# Side chains at the interface of a Cas2 minibinder

The surface this binder covers is mostly beta strand, with hydrophobic side chains bordered by polar and acidic ones. It belongs to the CRISPR-associated endoribonuclease Cas2, and the 93-residue minibinder meets it with helices 3 and 4.

Target sequence: MYVIVVYDVNVDRVNRIKKFLRRYLTWIQNSVFEGEITPADLEEVKMGIREIIDEDEDMVVIYRLPSSKSLNREIMGVDKSGSEEII

Starting binder: MSEYVKEFDELLRRGDYTMDEVRRVLRRIVRRALREKADLEKIIEETSQRVLDIMAERKDQRSKLPEVLMNVASIMKAGRKAKQALEEAAAAQ

Here is the predicted structure of the unmutated complex.
Amino acid sequence: MYVIVVYDVNVDRVNRIKKFLRRYLTWIQNSVFEGEITPADLEEVKMGIREIIDEDEDMVVIYRLPSSKSLNREIMGVDKSGSEEII
Amino acid sequence: MSEYVKEFDELLRRGDYTMDEVRRVLRRIVRRALREKADLEKIIEETSQRVLDIMAERKDQRSKLPEVLMNVASIMKAGRKAKQALEEAAAAQ
């Protein structure tokens, strides 16, 4: 699956979350990572995020897409594989 | 779907927006939601879904979308904190 991870995290924790997410995903810009990931690795990502953030101060949003191909098909809509489960 | 997100949807579909416009529209959504005691979590989900839909539809906007997502996260976090502060103030009465 393809994921985009966006975070707004206190400066004291921002280097930790960036270093952690680099192991799984591609850095796009400050506070944004994305890439193809397995369901198992996504669960590892969620667990690591929970260990790093302060849930009272920080926010992480995970966008989940079926694959990066869905993002590359701006004019076609549905994947030719017949998948009906986009998002 | 939600009347709160309509202005944001229209802004994103135009494609010619600035980040100042994005922030202004998002702040307006949050202020209205707090004033009307709307379900802020549903509004956050709808806002996030509109960004995903635009990313799937409009390749020409793909380069702008990371910054849009960052602004959504930041402003919605501020909205959650404001809601929490209002609820805590009310409970302390």

All structures and binding changes here come from a computer model's assessment of each interface, with nothing measured. Each mutant is compared with the working design, the best so far. Cas2 residues are marked as the target's; all others are the binder's.

## p.Glu57Gln + p.Lys77Arg

Do two conservative mutations, glutamine at 57 and arginine at 77, matter? The mutant is predicted to bind worse, with no reliable placement. Glu57 in helix 3 has no steady contact, while Lys77 in helix 4 forms a salt bridge with target Asp8, making its replacement the likelier cause.

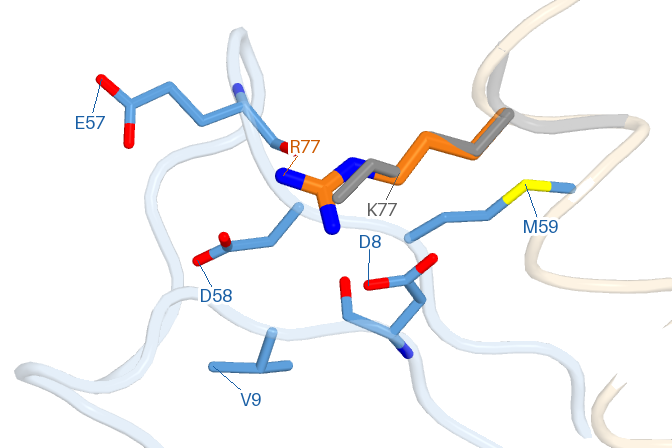
p.Lys77Arg overlaid on the earlier pose near target Asp8, Glu57 and Met59, with the old side chain gray, the new orange and target residues blue. Throughout, dashed lines are the polar contacts of just the one model drawn; the text follows the consensus of the predictions, so the two can differ.

## p.Met70Ala + p.Ser74His

What if helix 4 takes alanine at 70 and histidine at 74? Predicted binding is improved, and this becomes the working design. Met70 rests against target Ser31, whereas alanine only grazes target Val6, Gln29 and Val32. Histidine keeps serine's hydrogen bond to target Asp8. Less bulk at 70 may ease the fit, but neither mutation is tested alone.

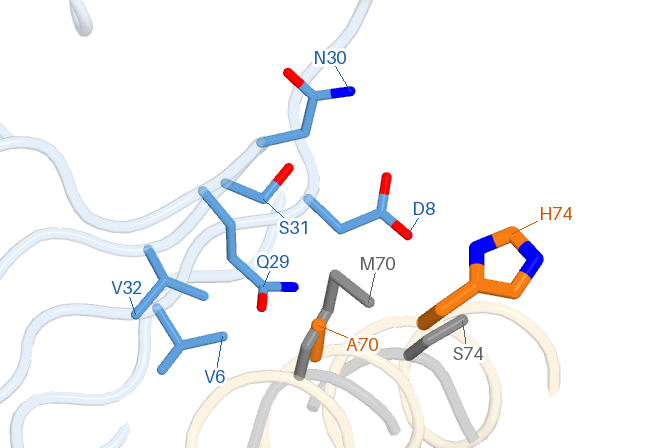
p.Met70Ala + p.Ser74His beside target Val6, Asp8, Ser31 and Val32.

## p.His74Tyr

Can tyrosine stand in for histidine at 74? It comes out behind in the prediction. His74 hydrogen-bonds to target Asp8, and the longer tyrosine may overshoot that partner, though the mutant's position is too uncertain to tell.

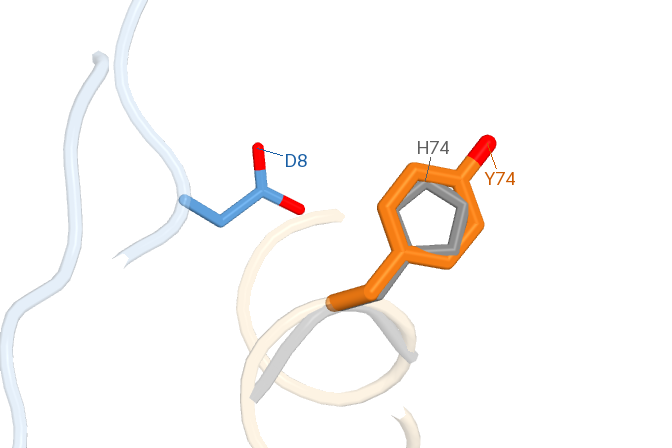
p.His74Tyr near target Asp8, overlaid on the earlier pose.

## p.Pro66Leu

How does leucine compare with proline at 66, in helix 4? It is predicted to bind better and is carried forward. Proline touches target Ile28, Gln29 and Val32; leucine exchanges the first for target Ile4. The binder shifts, Arg62 gains a salt bridge with target Glu34, and Ser63 hydrogen-bonds to target Gln29. Leucine's reach probably suits this hydrophobic patch.

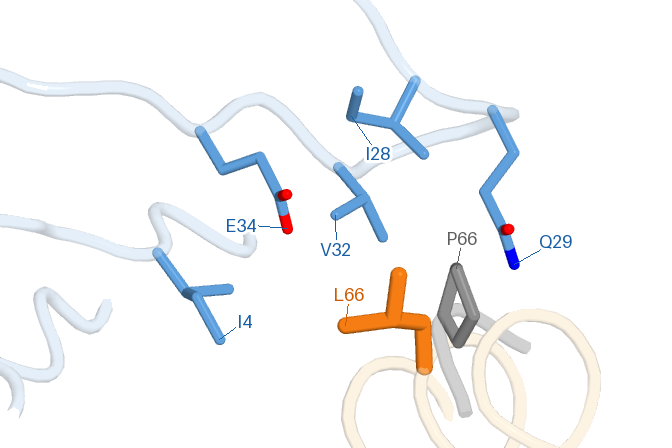
p.Pro66Leu among target Ile4, Ile28, Gln29 and Val32, with the old binder overlaid on the new pose.

## p.Leu66Ile + p.Leu69Pro

What follows from isoleucine at 66 and proline at 69? Predicted binding is greatly reduced, and the model cannot settle on a complex. The leucines cover target Ile4, Val32 and Tyr63. Proline lacks the backbone NH a helix uses and may distort helix 4, although isoleucine's branching could also contribute.

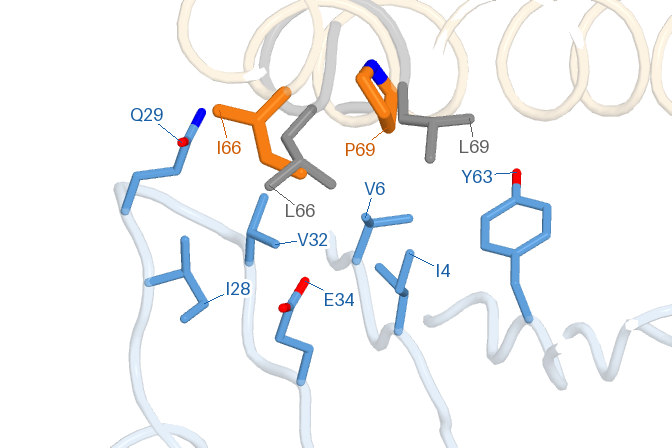
p.Leu66Ile + p.Leu69Pro on the earlier pose, near target Ile4, Val32 and Tyr63.

## p.Glu45Ile + p.Lys77Ile

Can isoleucines replace the charges at 45 and 77? This mutant is predicted to bind worse. Glu45 in helix 3 lies against target Leu71 and Arg73; isoleucine merely brushes the arginine. Ile77 keeps target Met59 but loses the salt bridge to target Asp8 and the hydrogen bond to target Glu57's backbone, plausibly the greater cost.

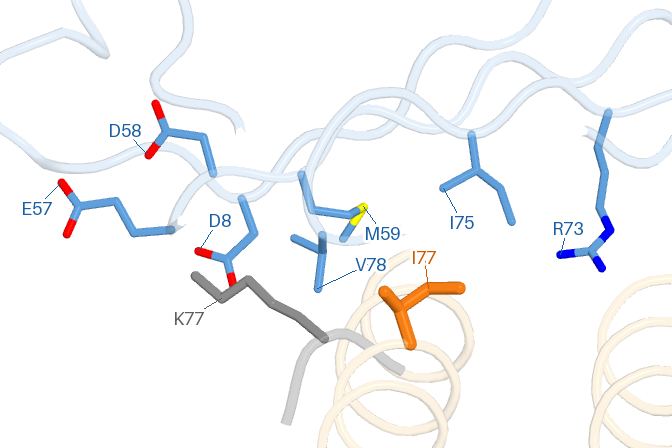
p.Lys77Ile with target Asp8, Glu57, Asp58 and Met59.

## p.Ser63Asp + p.His74Val

What about aspartate at 63 with valine at 74? The pair comes out behind in the prediction. Asp63 retains the backbone hydrogen bond with target Gln29 but loses serine's additional bond to it. Valine touches target Asp8 without hydrogen bonding. Both positions give up a side-chain donor, and either loss could matter.

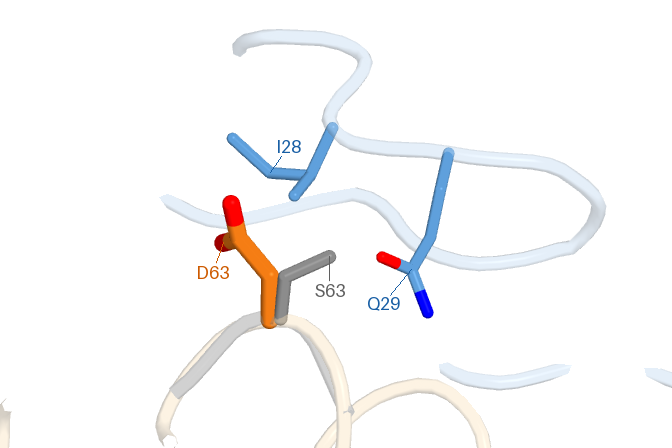
p.Ser63Asp beside target Ile28 and Gln29.

## p.Met76Leu + p.Lys77Ala

How does helix 4 fare with leucine at 76 and alanine at 77? Predicted binding is sharply reduced, and the binder moves. Either residue at 76 only skims target Met59. Alanine still touches that methionine but loses lysine's contacts with target Asp8, Glu57 and Asp58, suggesting that this acidic cluster needs a positive partner.

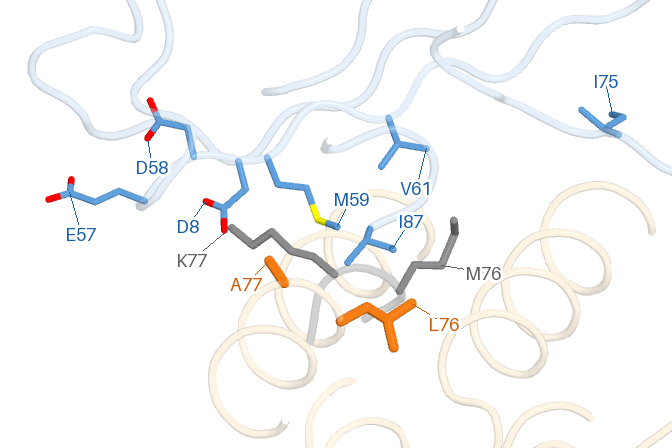
p.Met76Leu + p.Lys77Ala near target Asp8, Asp58 and Met59.

## p.Arg62Phe

Does phenylalanine suit position 62, early in helix 4? The mutant is predicted to bind far worse. Arginine's salt bridge with target Glu34 disappears, and the ring meets target Leu71 in a shifted pose. As a lone mutation, this points to a charge pairing that hydrophobic contact does not replace.

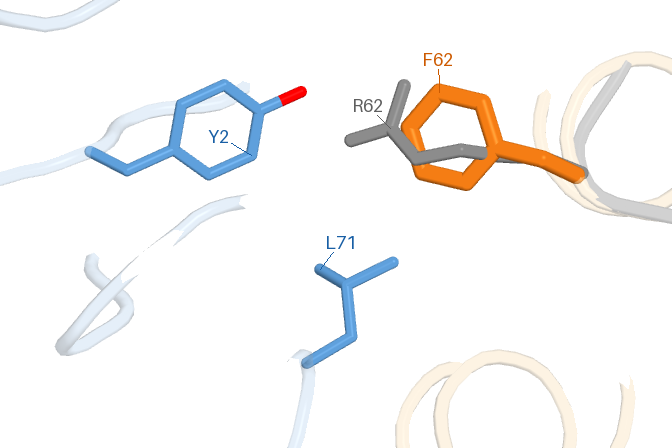
p.Arg62Phe near target Tyr2 and Leu71, with the old binder overlaid on the new pose.

## p.Glu45Asp + p.Ser48Thr

What do aspartate at 45 and threonine at 48 do to helix 3? The design comes out far behind in the prediction. The shorter Asp45 loses hold of target Leu71 and Arg73. Thr48 still touches target Tyr63 but lacks serine's hydrogen bond, perhaps because its methyl group turns the hydroxyl away. Similar chemistry need not mean similar geometry.

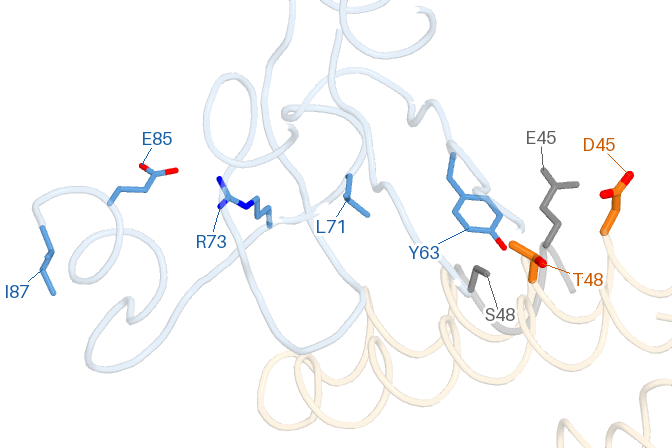
p.Glu45Asp + p.Ser48Thr with target Tyr63, Leu71 and Arg73.

## p.Met76Val + p.Lys77Tyr

Where do valine at 76 and tyrosine at 77 lead? Predicted binding is reduced. The binder shifts, and Val76 makes no steady contact. Tyr77 lies on target Met59 and Val61, but that packing apparently fails to repay the lost salt bridge with target Asp8.

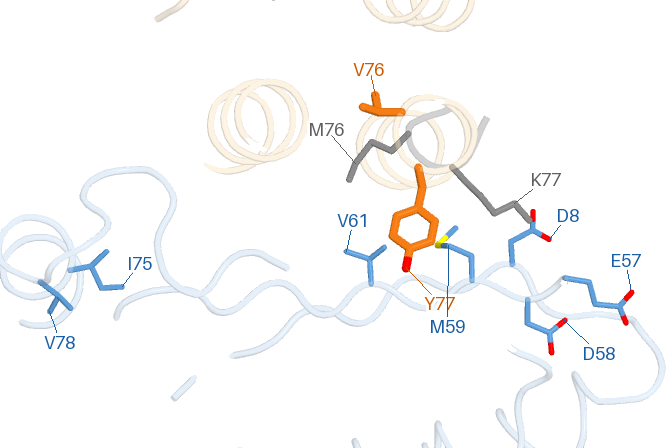
p.Met76Val + p.Lys77Tyr near target Asp8, Met59 and Val61.

## p.Leu69Gln

Is glutamine interchangeable with leucine at 69? The mutant is predicted to bind far worse and has no dependable pose. Leucine sits against target Tyr63. Glutamine is similar in size and comfortable in helices, so the likely problem is burying its polar amide.

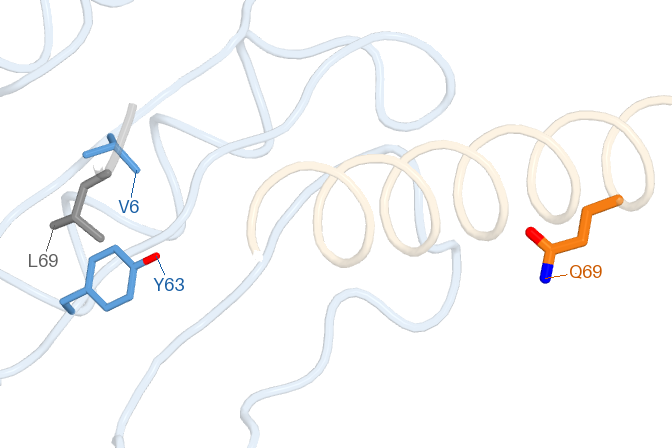
p.Leu69Gln on the earlier pose, beside target Val6 and Tyr63.

## p.Leu66Lys + p.Lys81Tyr

What happens with lysine at 66 and tyrosine at 81? The mutant falls far behind in the prediction, its placement unresolved. Lys81 only grazes the target, whereas Leu66 nestles against target Ile4 and Val32. A charge in that greasy patch is the more probable cause.

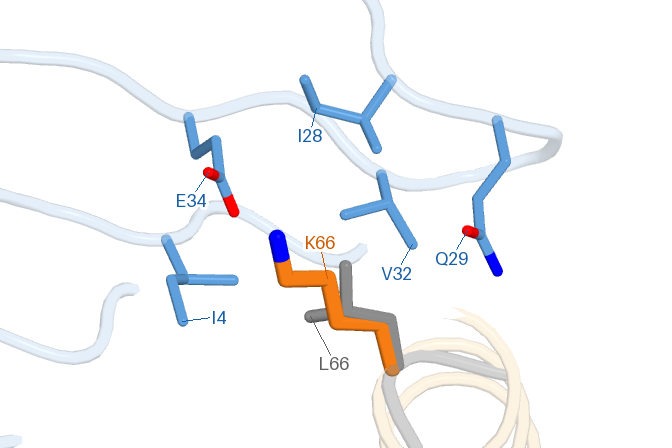
p.Leu66Lys on the earlier pose, among target Ile4, Gln29 and Val32.

## p.Ile44Phe + p.Leu69Arg

And phenylalanine at 44 with arginine at 69? Predicted binding is much reduced, with no convincing complex. Ile44 scarcely reaches target Arg73, so suspicion falls on replacing Leu69, against target Tyr63, with a charge. That fits the glutamine result, although phenylalanine may share the blame.

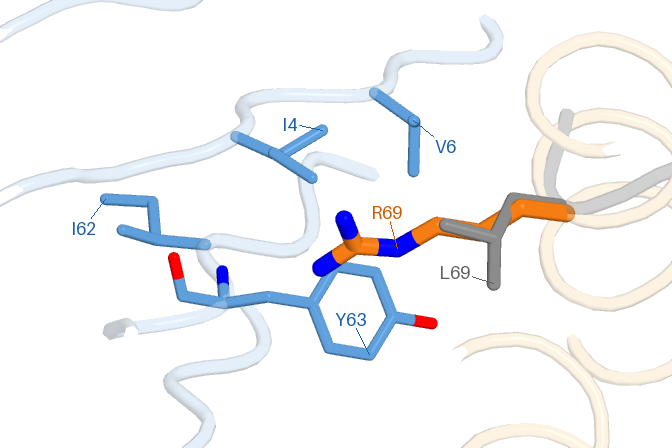
p.Leu69Arg on the earlier pose, near target Ile4, Val6 and Tyr63.

## p.Ser48Val + p.Met76Ile

How do the branched valine at 48 and isoleucine at 76 perform? Together they are predicted to bind far worse, and their contacts cannot be read reliably. Met76 is marginal to the interface, but Ser48 hydrogen-bonds to target Tyr63, which valine's side chain cannot do. As with threonine, branching may also crowd the site.

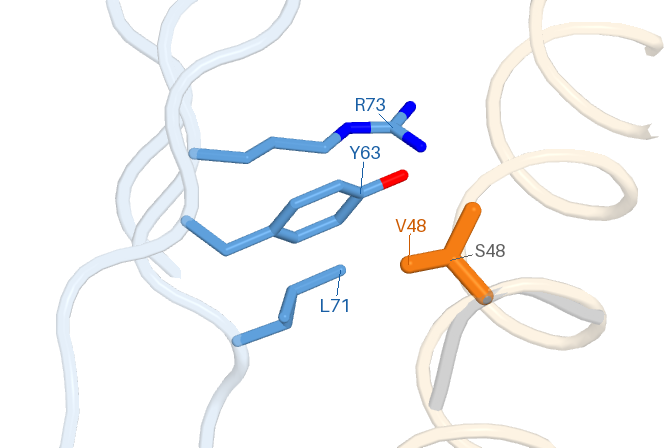
p.Ser48Val on the earlier pose, near target Tyr63, Leu71 and Arg73.

## p.Arg80Met

What does methionine do in place of arginine at 80, late in helix 4? Predicted binding is essentially unchanged, and the working design keeps Arg80. Arginine touches target Ile75 and Val78 but lies near the like charge of target Arg73; methionine meets target Lys80 instead. Relieved repulsion may offset lost packing.

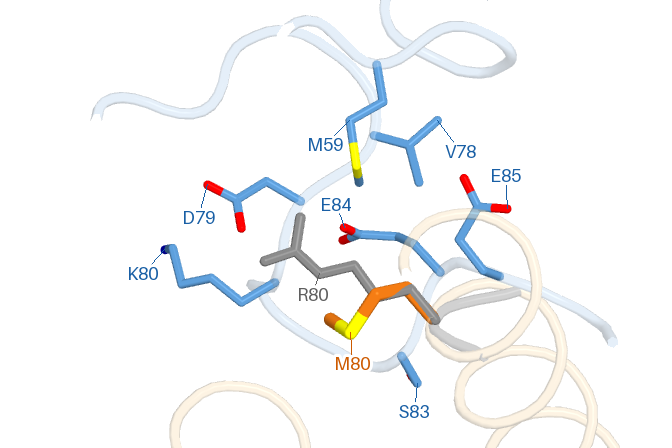
p.Arg80Met near target Met59, Val78 and Lys80.

## p.Ala73Val + p.His74Ser

What if 73 grows to valine while 74 returns to serine? Predicted binding is greatly improved, and both mutations are kept. Alanine hardly reaches target Val6, Met59 and Val61, while valine packs against them. Serine preserves the hydrogen bond to target Asp8. Filling a hydrophobic gap is a plausible reason, though the two effects are not separated.

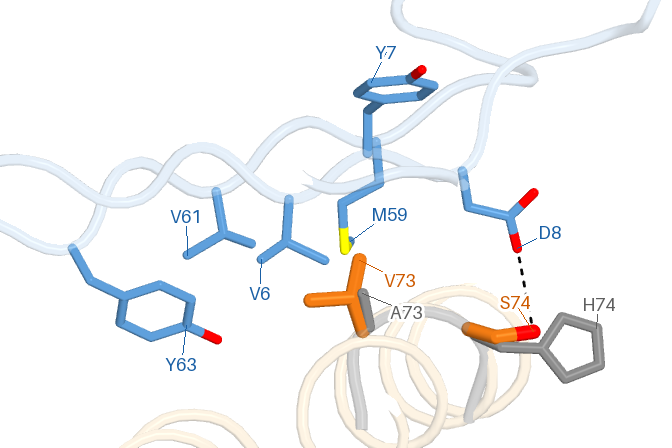
p.Ala73Val + p.His74Ser near target Val6, Asp8, Met59 and Val61, with the old binder overlaid on the new pose.

## p.Ile44Arg + p.Gln84Lys

What comes of positive charges at 44 in helix 3 and 84 in helix 4? The mutant comes out ahead in the prediction and becomes the working design. Neither old residue has a steady contact. Arg44 now forms a salt bridge with target Glu84 and touches target Ile86, while Lys84 pairs with target Asp56. The binder shifts, and Arg80 gains hydrogen bonds to the backbone of target Glu55 and Asp58. Together the mutations seem to complement the acidic rim.

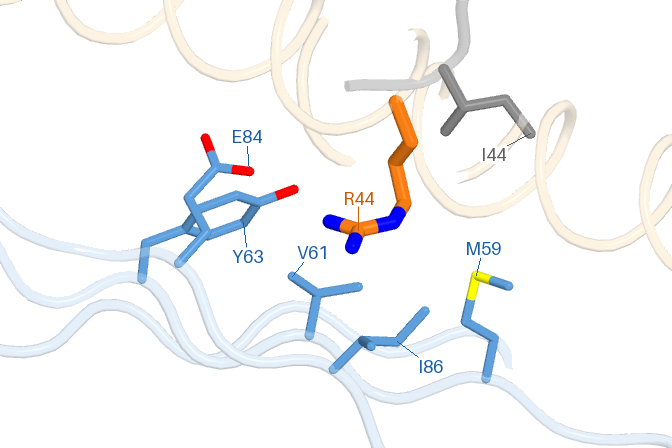
p.Ile44Arg with target Tyr63, Glu84 and Ile86.

## The resulting design and the Cas2 surface

The best design overall carries p.Ile44Arg + p.Pro66Leu + p.Met70Ala + p.Ala73Val + p.Gln84Lys. It is predicted to bind far better than the start, with a confidently modelled interface.

Final binder: MSEYVKEFDELLRRGDYTMDEVRRVLRRIVRRALREKADLEKIREETSQRVLDIMAERKDQRSKLLEVLANVVSIMKAGRKAKKALEEAAAAQ

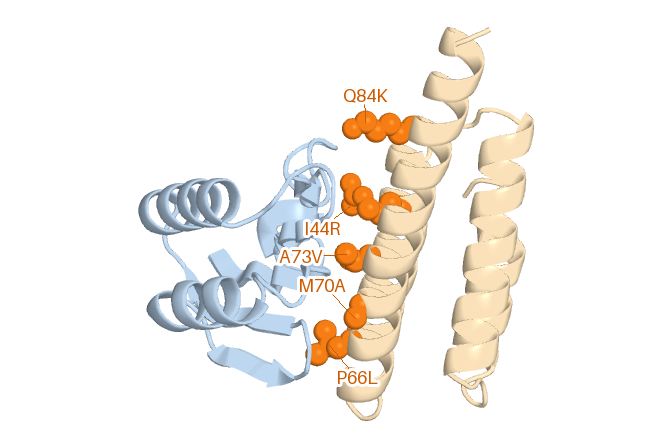
The final complex, with the target pale blue, the binder pale orange and side chains that differ from the start as orange spheres.

What, then, does Cas2 want? The predictions favor an aliphatic center on helix 4: Leu66 against target Ile4 and Val32, Leu69 against target Val6 and Tyr63, and Val73 against target Val6, Met59 and Val61.

Around it they favor hydrogen bonds: Ser48 to target Tyr63, Ser63 to target Gln29, and serine or histidine at 74 to target Asp8. Positive side chains answer the acidic rim, notably Arg62 at target Glu34 and Lys77 at target Asp8, with Arg44 and Lys84 favored as a pair.

The predictions argue most directly against glutamine at 69, phenylalanine at 62 and tyrosine at 74. From paired mutations, and so less certainly, they also disfavor a positive charge at 66 or 69, proline at 69, branching at 48, and every replacement tried for Lys77, even arginine.